# Tuning a minibinder against a TfoX N-terminal domain

The target was a bacterial TfoX N-terminal domain-containing protein. Its binding site was a patch of strands and loops rich in methionines and aromatic side chains, with charged residues around the edge. The binder was a helical protein of 63 residues.

Target sequence: MPDHPTDLFHDVATTALTQPGVATGTMMGFPCLRVGGAFFASCDHRTGDLIVKLPRHRVEQLIDAGRGKPFAPAGRTFREWVLIDDRDEARWVGLIDEARRFVSGQS

Starting binder: NKKKKKKLKKKIRKLLRKYVKRVGKKSNEAVDQQMMYYEMLLTDEDPTEEELKKALKKLKKLN

Here is the predicted structure of the unmutated complex.
Amino acid sequence: MPDHPTDLFHDVATTALTQPGVATGTMMGFPCLRVGGAFFASCDHRTGDLIVKLPRHRVEQLIDAGRGKPFAPAGRTFREWVLIDDRDEARWVGLIDEARRFVSGQS
Amino acid sequence: NKKKKKKLKKKIRKLLRKYVKRVGKKSNEAVDQQMMYYEMLLTDEDPTEEELKKALKKLKKLN
């Protein structure tokens, strides 16, 4: 039983932190992960939902399949980010690693 | 262009820091959404000059 909305994110983040150049941080109070200084994953500290950065086509695939939701803070959609509102730990680990690889390849 | 966008982003960062400092302890969902919007706009996107000007105007009103 999680004691805090962000507990699952912190649990799954330990896998990503084994990768070179990956570090924790915060983004306006949201816990996050960055690689080479760029954010690639975060967690909504109020809901516990995962937010990951992926290529636009991948984000669209997930949303079209009903497996993710648009990330649109204050009504402005960020098309290379997707909100994941399940609590599937293995899925989260995979998505976070996918995001890490995407952002690492952008340098 | 690139120079104009950089200047606008710098102004927004300065005011965002001020806004965050003023409202940090009184944060709610709406404030969190605003702060995340600005952070994402500044760090993770290539917004237009016009969008940056609108975002700056809005942020000035929030302060």

All structures and outcomes here were computed, and none was measured. Each variant added substitutions to the working design, meaning the best binder so far, and was compared with it.

At the start, the binder's second helix lay across the site, with Met36, Tyr37 and Met40 against a surface that included the target's Met27, Phe30, Phe71, Pro73 and Phe78. Acidic binder residues met the target's Arg46, Lys53 and Arg76.

## 1. Binder positions 27, 29 and 51

The first variant changed Ser27 to Glu, Glu29 to Gln and Glu51 to Ala. Ser27 had made a backbone hydrogen bond to the target's Arg46, Glu29 had grazed that arginine, and Glu51 had formed a salt bridge with target Arg76.

The prediction flagged little change in affinity, and the starting binder remained the working design. The pose was different, however. Glu27 had no steady partner, Gln29 hydrogen-bonded to target Gln106, and Ala51 lay against target Met28. The tie therefore said little about the value of the original contacts.

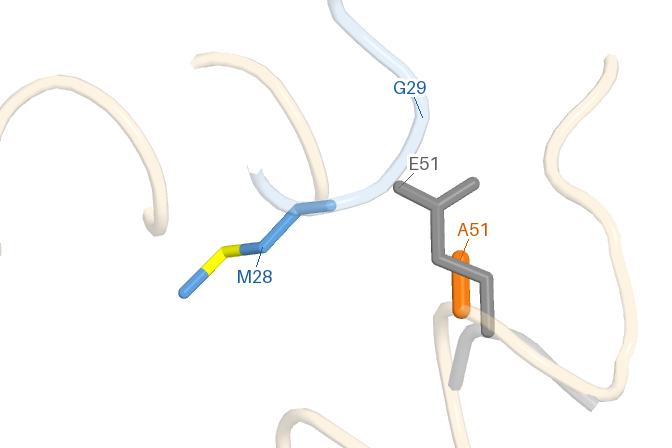
Glu51 to Ala near target Met28 and Gly29, with the old binder laid onto the new pose; old side chains are gray, new ones orange and target residues blue. In every panel, a dashed line is a polar contact in that particular model; only those that persist from model to model count as bonds in the text.

## 2. Binder positions 34 and 39

Next came Gln34 to Met and Glu39 to Met. Gln34 had brushed the target's Ala74, while Glu39 had rested on its Met27 and Met28.

With these introduced, binding was expected to stay about the same, so neither was kept. Met34 found no lasting contact. Met39 extended its reach to target Phe30 and Phe39, but the binder's Met36 and Met40 both left target Met27. Packing seemed to have been redistributed with no net benefit.

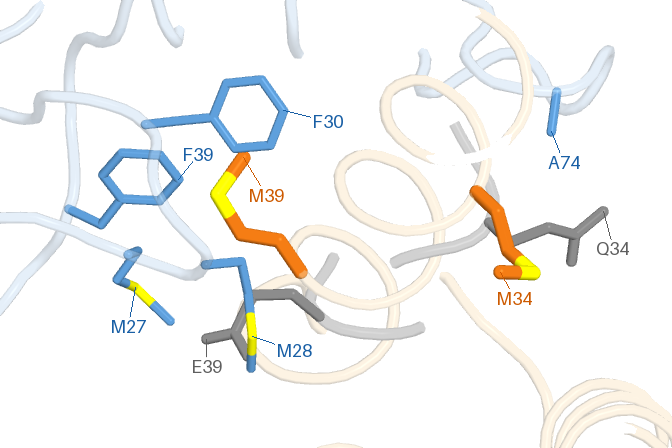
Glu39 to Met and Gln34 to Met, with target Met27, Met28, Phe30, Phe39 and Ala74.

## 3. Binder positions 43 and 47

This variant changed Thr43 to Asp at the end of the second helix and Pro47 to Ala in the following loop. Neither original residue had held a steady target contact.

The thing to know about this pair was that it strengthened the predicted interaction, and it entered the working design. Asp43 formed a salt bridge with target Lys53 and a hydrogen bond to target Trp81. The binder's Asp44, which had previously served those partners, now paired with target Arg76. Ala47 only skimmed that arginine. Better charge pairing was a plausible cause, though removing the proline may also have helped the loop settle.

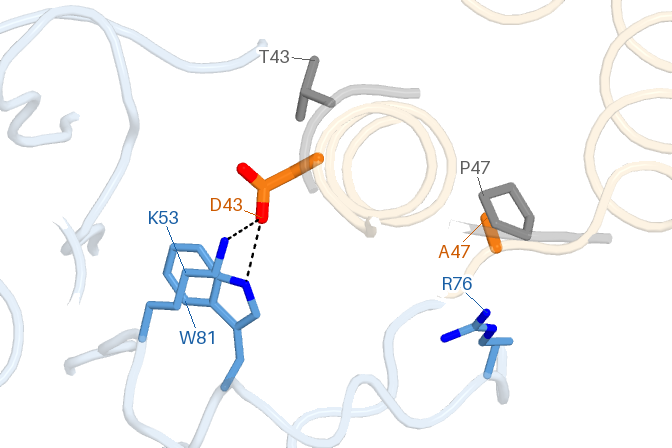
Thr43 to Asp and Pro47 to Ala, with target Lys53, Arg76 and Trp81.

## 4. Binder positions 29 and 47

Here the substitutions were Glu29 to Phe and Ala47 to Ser. Glu29 had leaned on the target's Arg46, and Ala47 had lightly touched its Arg76.

Introducing them decreased the predicted affinity, and both were dropped. The new residues made the same contacts as the old, so the contacts offered no explanation. Losing a negative charge near an arginine was one possibility.

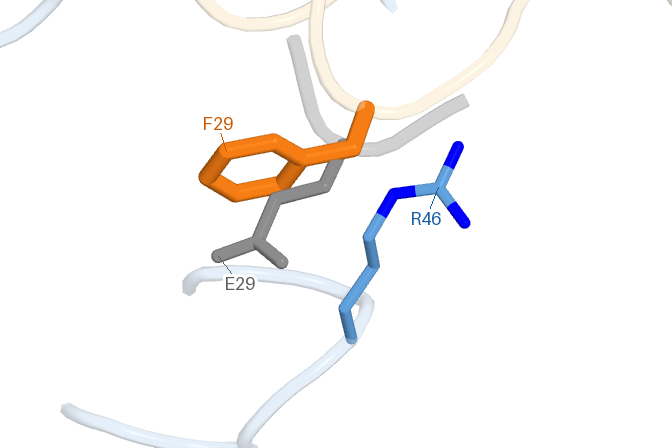
Glu29 to Phe beside target Arg46.

## 5. Binder positions 36 and 47

This variant combined Met36 to Leu with Ala47 to Ile. Met36 had nestled among the target's Met27, Phe30, Phe71 and Pro73, while Ala47 sat at the fringe of target Arg76.

Edited this way, the binder was predicted to bind less strongly and was set aside. Leu36 kept the other partners but missed Met27, and Ile47 added nothing. Branched leucine may have fitted this pocket less well than slender, flexible methionine.

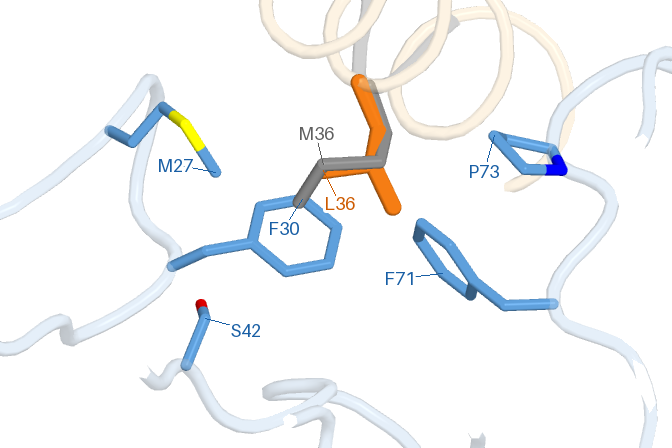
Met36 to Leu among target Met27, Phe30, Phe71 and Pro73.

## 6. Binder positions 20, 28 and 47

The substitutions were Val20 to Ile, Asn28 to Tyr and Ala47 to Met. Val20, in the first helix, had contacted target Met28. The loop residues Asn28 and Ala47 had grazed target Arg46 and Arg76, respectively.

The calculations indicated that this set strongly disfavored complex formation, and it was discarded. Ile20 stayed on Met28, Tyr28 met target Gly29, and Met47 settled against Arg76. Meanwhile, the binder's Asp32 lost its salt bridge to Arg46, and its Gln33 lost a hydrogen bond to the backbone of target Ala74. The added bulk may have displaced these polar contacts.

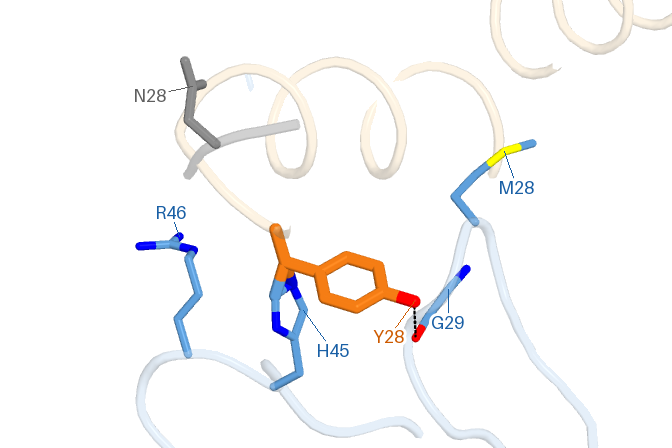
Asn28 to Tyr near target Met28, Gly29, His45 and Arg46, with the old binder laid onto the new pose.

## 7. Binder positions 41, 44 and 51

This variant made Leu41 to Arg, Asp44 to Glu and Glu51 to Pro. The binder's Leu41 and Asp44 had touched target Phe78, and its Asp44 and Glu51 had both paired with target Arg76.

The prediction flagged a large affinity loss, leaving the working design unchanged. No reliable pose emerged, so there were no new contacts to inspect. A positive charge placed near Arg76 and a proline in the third helix were both plausible liabilities.

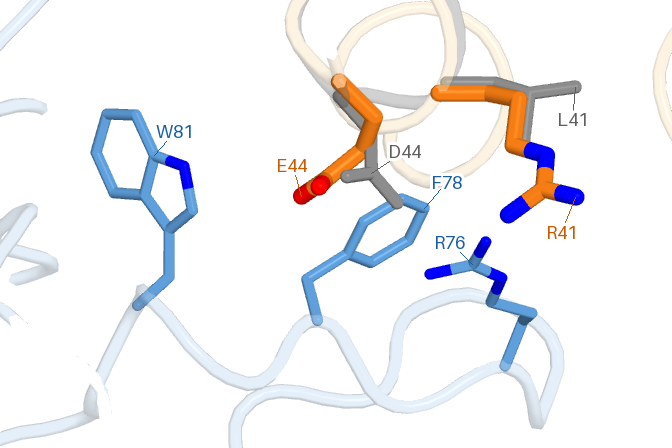
Asp44 to Glu and Leu41 to Arg, with the variant laid onto the earlier pose beside target Arg76, Phe78 and Trp81.

## 8. Binder positions 29, 43 and 47

Next were Glu29 to Arg, Asp43 to Glu and Ala47 to Leu. Glu29 had lain against target Arg46, Asp43 had bonded to target Lys53 and Trp81, and Ala47 had brushed target Arg76.

With these in place, binding was expected to weaken sharply, and none was retained. Arg29 formed a salt bridge with the target's Asp44, and Leu47 remained peripheral. Glu43 touched target Phe39 but lost both polar bonds, suggesting that the same charge on a longer side chain was a poor replacement.

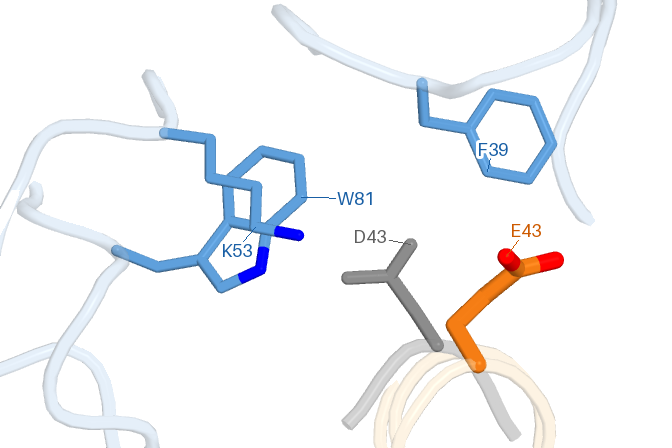
Asp43 to Glu, with target Phe39, Lys53 and Trp81.

## 9. Binder positions 32, 44 and 51

This variant changed Asp32 to Pro, Asp44 to Glu and Glu51 to Asp. Asp32 had bonded to the target's His45 and Arg46, while the other two had shared its Arg76.

The combination greatly weakened the predicted interaction and was rejected. Again the binder could not be placed with confidence. Proline removed a charge and may have distorted the main binding helix. Asp44 to Glu had now appeared in both variants without a reliable pose, but never alone.

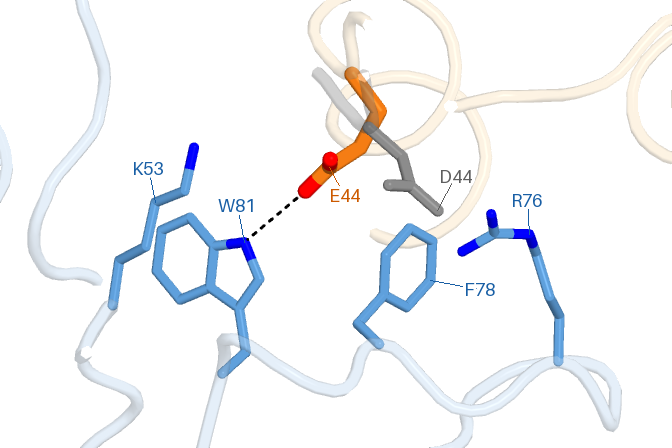
Asp44 to Glu, with target Lys53, Arg76, Phe78 and Trp81.

## 10. Binder positions 28, 29 and 36

Aromatic rings arrived through Asn28 to Tyr, Glu29 to Tyr and Met36 to Trp. Asn28 and Glu29 had bordered target Arg46, and Met36 had occupied the pocket by target Phe30 and Phe71.

Introducing them lowered the computed affinity, so the working design stood. Tyr28 lay on target Met28 and Gly29, and Tyr29 stayed with Arg46. Trp36 reached the target's Asp44 and Ile51 but gave up its Met27 and Pro73, perhaps because the rigid ring could not follow the pocket's shape.

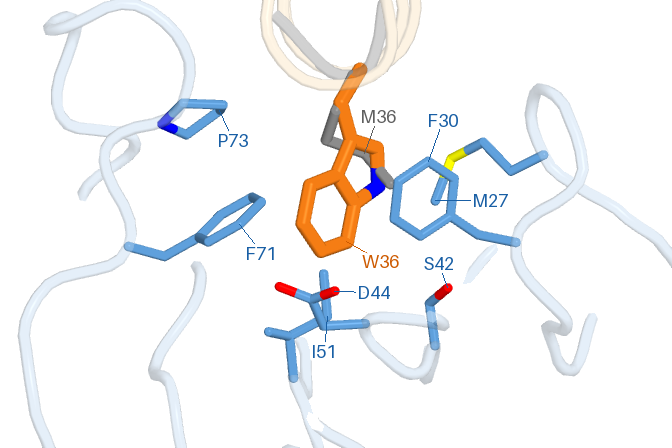
Met36 to Trp among target Met27, Phe30, Asp44, Ile51, Phe71 and Pro73.

## 11. Binder positions 16 and 37

The substitutions were Leu16 to Asn and Tyr37 to Trp. Leu16 had covered target Met28, and Tyr37 had spanned target Pro73, Ala74, Arg76 and Phe78.

So edited, the binder was predicted to bind far less strongly and went no further. Asn16 lost steady contact, while Trp37 hydrogen-bonded to the backbone of Pro73. The pose shifted, and the binder's Asp32 let go of target His45 and Arg46. Either the lost hydrophobic cover or the larger ring could have caused the shift.

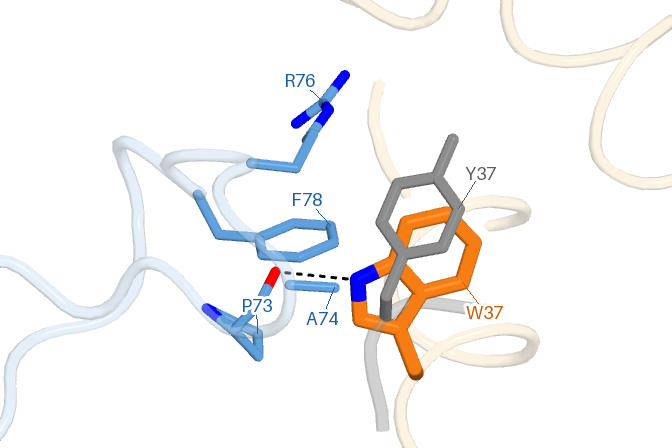
Tyr37 to Trp, with target Pro73, Ala74, Arg76 and Phe78.

## 12. Binder positions 39 and 51

This variant neutralized two acids with Glu39 to Gln and Glu51 to Gln. Glu39 had touched the target's Met27, Met28 and Phe39, and Glu51 had paired with its Arg76.

The calculations indicated that the pair strongly disfavored binding, and it was not kept. Gln39 held only the methionines, Gln51 had no steady partner, and the binder's Asp43 lost its bonds to target Lys53 and Trp81. Weaker pairing along the positively charged edge was a likely contributor in this pose.

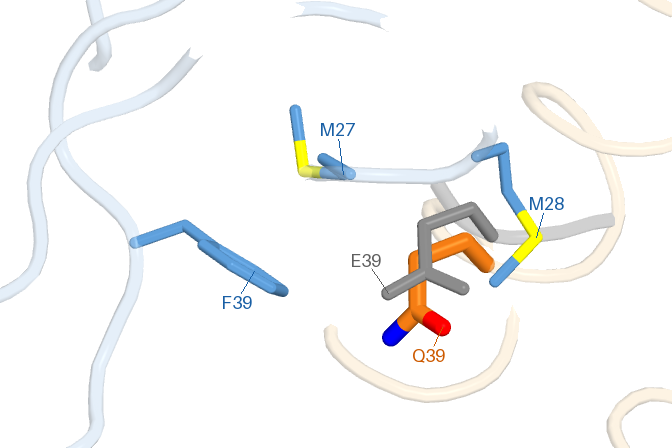
Glu39 to Gln, with target Met27, Met28 and Phe39.

## 13. Binder positions 24, 32 and 40

Next came Gly24 to Lys, Asp32 to Asn and Met40 to Phe. Gly24 had made no lasting contact, and Asp32 had bonded to target His45 and Arg46. Met40 had sat among target Met27, Phe71, Phe78 and Trp81.

The prediction flagged an affinity gain, and this became the working design. Phe40 kept those partners and added target Ile51, plausibly filling the aromatic pocket more completely. Asn32 touched target Phe30 and hydrogen-bonded to the target's Asp44 and His45, while the binder's Glu29 took over the Arg46 salt bridge. A neutral amide may have suited a spot so close to a target acid. Lys24 had no steady partner, and the credit could not be divided.

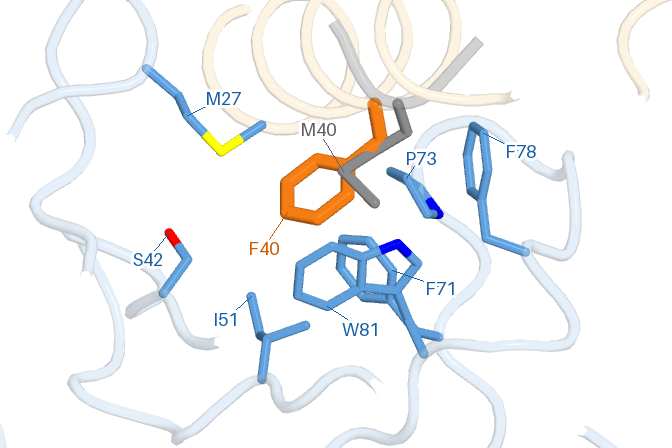
Met40 to Phe among target Met27, Ile51, Phe71, Phe78 and Trp81.

## 14. Binder positions 21, 36 and 37

This variant made Lys21 to Arg, Met36 to Ile and Tyr37 to Phe. Lys21 had held no steady contact. Met36 had touched the target's Phe30, Asp44, Phe71 and Pro73, and Tyr37 its Pro73, Ala74 and Arg76.

With these introduced, binding was expected to weaken, so they were left behind. The pose shifted, and Arg21 found no partner. Ile36 reached only target Met28 and Phe30, while Phe37 traded Pro73 for target Phe78. Isoleucine may have been too short to span the pocket.

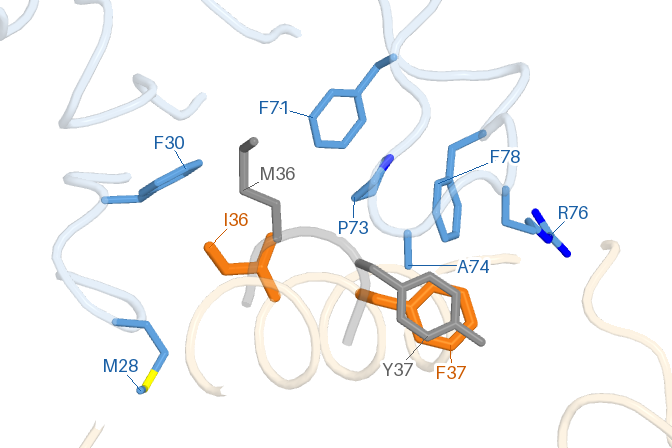
Met36 to Ile and Tyr37 to Phe, with target Met28, Phe30, Phe71, Pro73, Ala74, Arg76 and Phe78.

## 15. Binder positions 20, 33 and 39

Side chains were shortened by Val20 to Ala, Gln33 to Asp and Glu39 to Asn. Val20 had rested on target Met28, and Gln33 had hydrogen-bonded to the backbone of target Ala74. Glu39 had touched target Met27 and Met28, bonding to the latter's backbone.

The set strengthened the predicted interaction and joined the working design. Ala20 lost contact, but the binder's Met35 returned to Met28. Asp33 kept the Ala74 bond and met target Pro73, while Asn39 bonded to the backbone of Met27. Shorter polar groups may have fitted these backbone sites more snugly, though no substitution was tested alone.

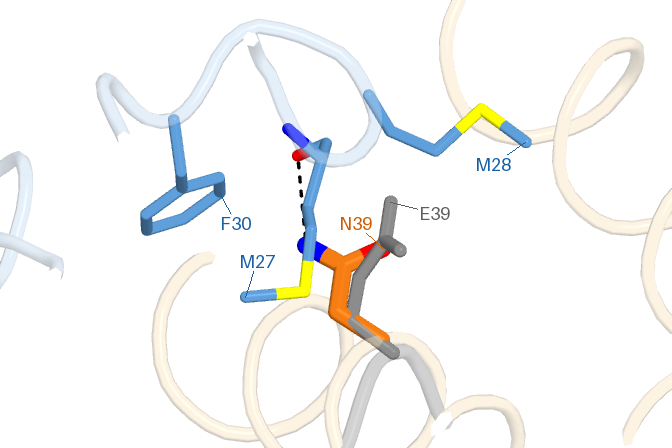
Glu39 to Asn, with target Met27, Met28 and Phe30.

## 16. Binder positions 28, 32 and 35

The substitutions were Asn28 to Gln, Asn32 to Val and Met35 to Leu. Asn28 had grazed target Arg46, Asn32 had hydrogen-bonded to the target's Asp44, and Met35 had covered target Met28 and Phe30.

Introducing them decreased the predicted affinity, and they were not adopted. Gln28 had no steady partner, and Leu35 kept only Phe30. Val32 lay against target Phe30, His45 and Arg46, but its side chain could not hydrogen-bond. The missing bond and reduced cover on Met28 probably both mattered.

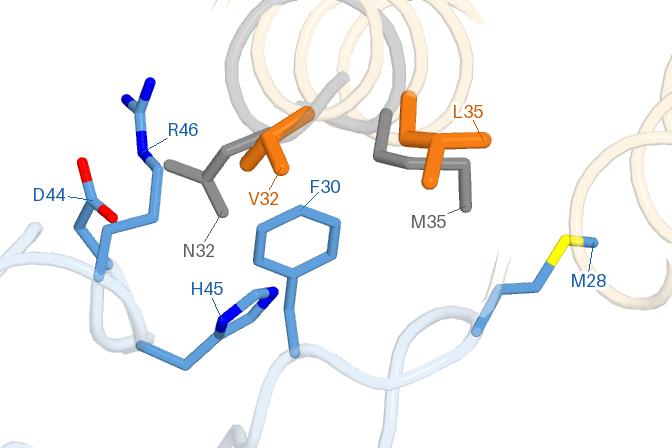
Asn32 to Val and Met35 to Leu, with target Met28, Phe30, Asp44, His45 and Arg46.

## The resulting design

The best design overall was variant 15, which also carried the substitutions from variants 3 and 13. Its predicted binding was far better than the starting binder's, and its interface was modelled with confidence.

Final binder: NKKKKKKLKKKIRKLLRKYAKRVKKKSNEAVNDQMMYYNFLLDDEDATEEELKKALKKLKKLN

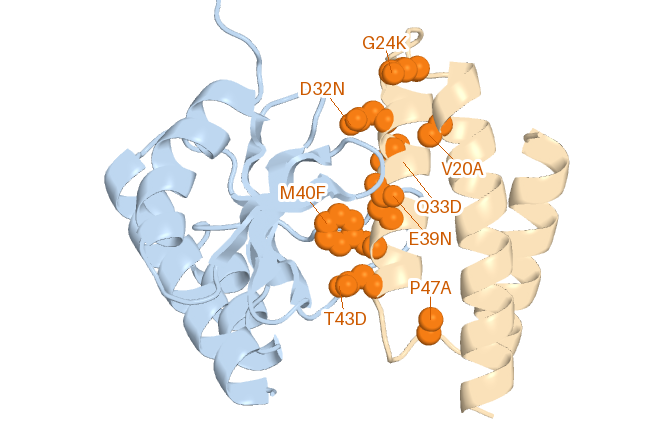
The whole final complex, with the target pale blue, the binder pale orange and side chains that differ from the start as orange spheres.

## What this target wants from a binder

The predictions favored a hydrophobic core on the binder's second helix: Phe40 in the pocket lined by target Phe71, Phe78 and Trp81, flexible Met36 between target Phe30 and Pro73, and Tyr37 along target Pro73 to Arg76. The binder's Leu16 and Met35 covered target Met28.

Around that core, they favored short polar side chains. The binder's Asn32 bonded to the target's Asp44, while Asp33 and Asn39 bonded to the target's backbone. Acids suited the positive rim, with binder Asp44 and Glu51 at target Arg76 and binder Glu29 near target Arg46. The binder's Asp43 arrived in an improved variant, but its Lys53 and Trp81 bonds were not steady features of the final model.

The predictions argued against Leu, Ile or Trp at binder position 36, prolines in the helices, lengthening the aspartates at 43 and 44, and anything larger than alanine at 47. Because every variant combined substitutions, these were preferences inferred from groups of changes.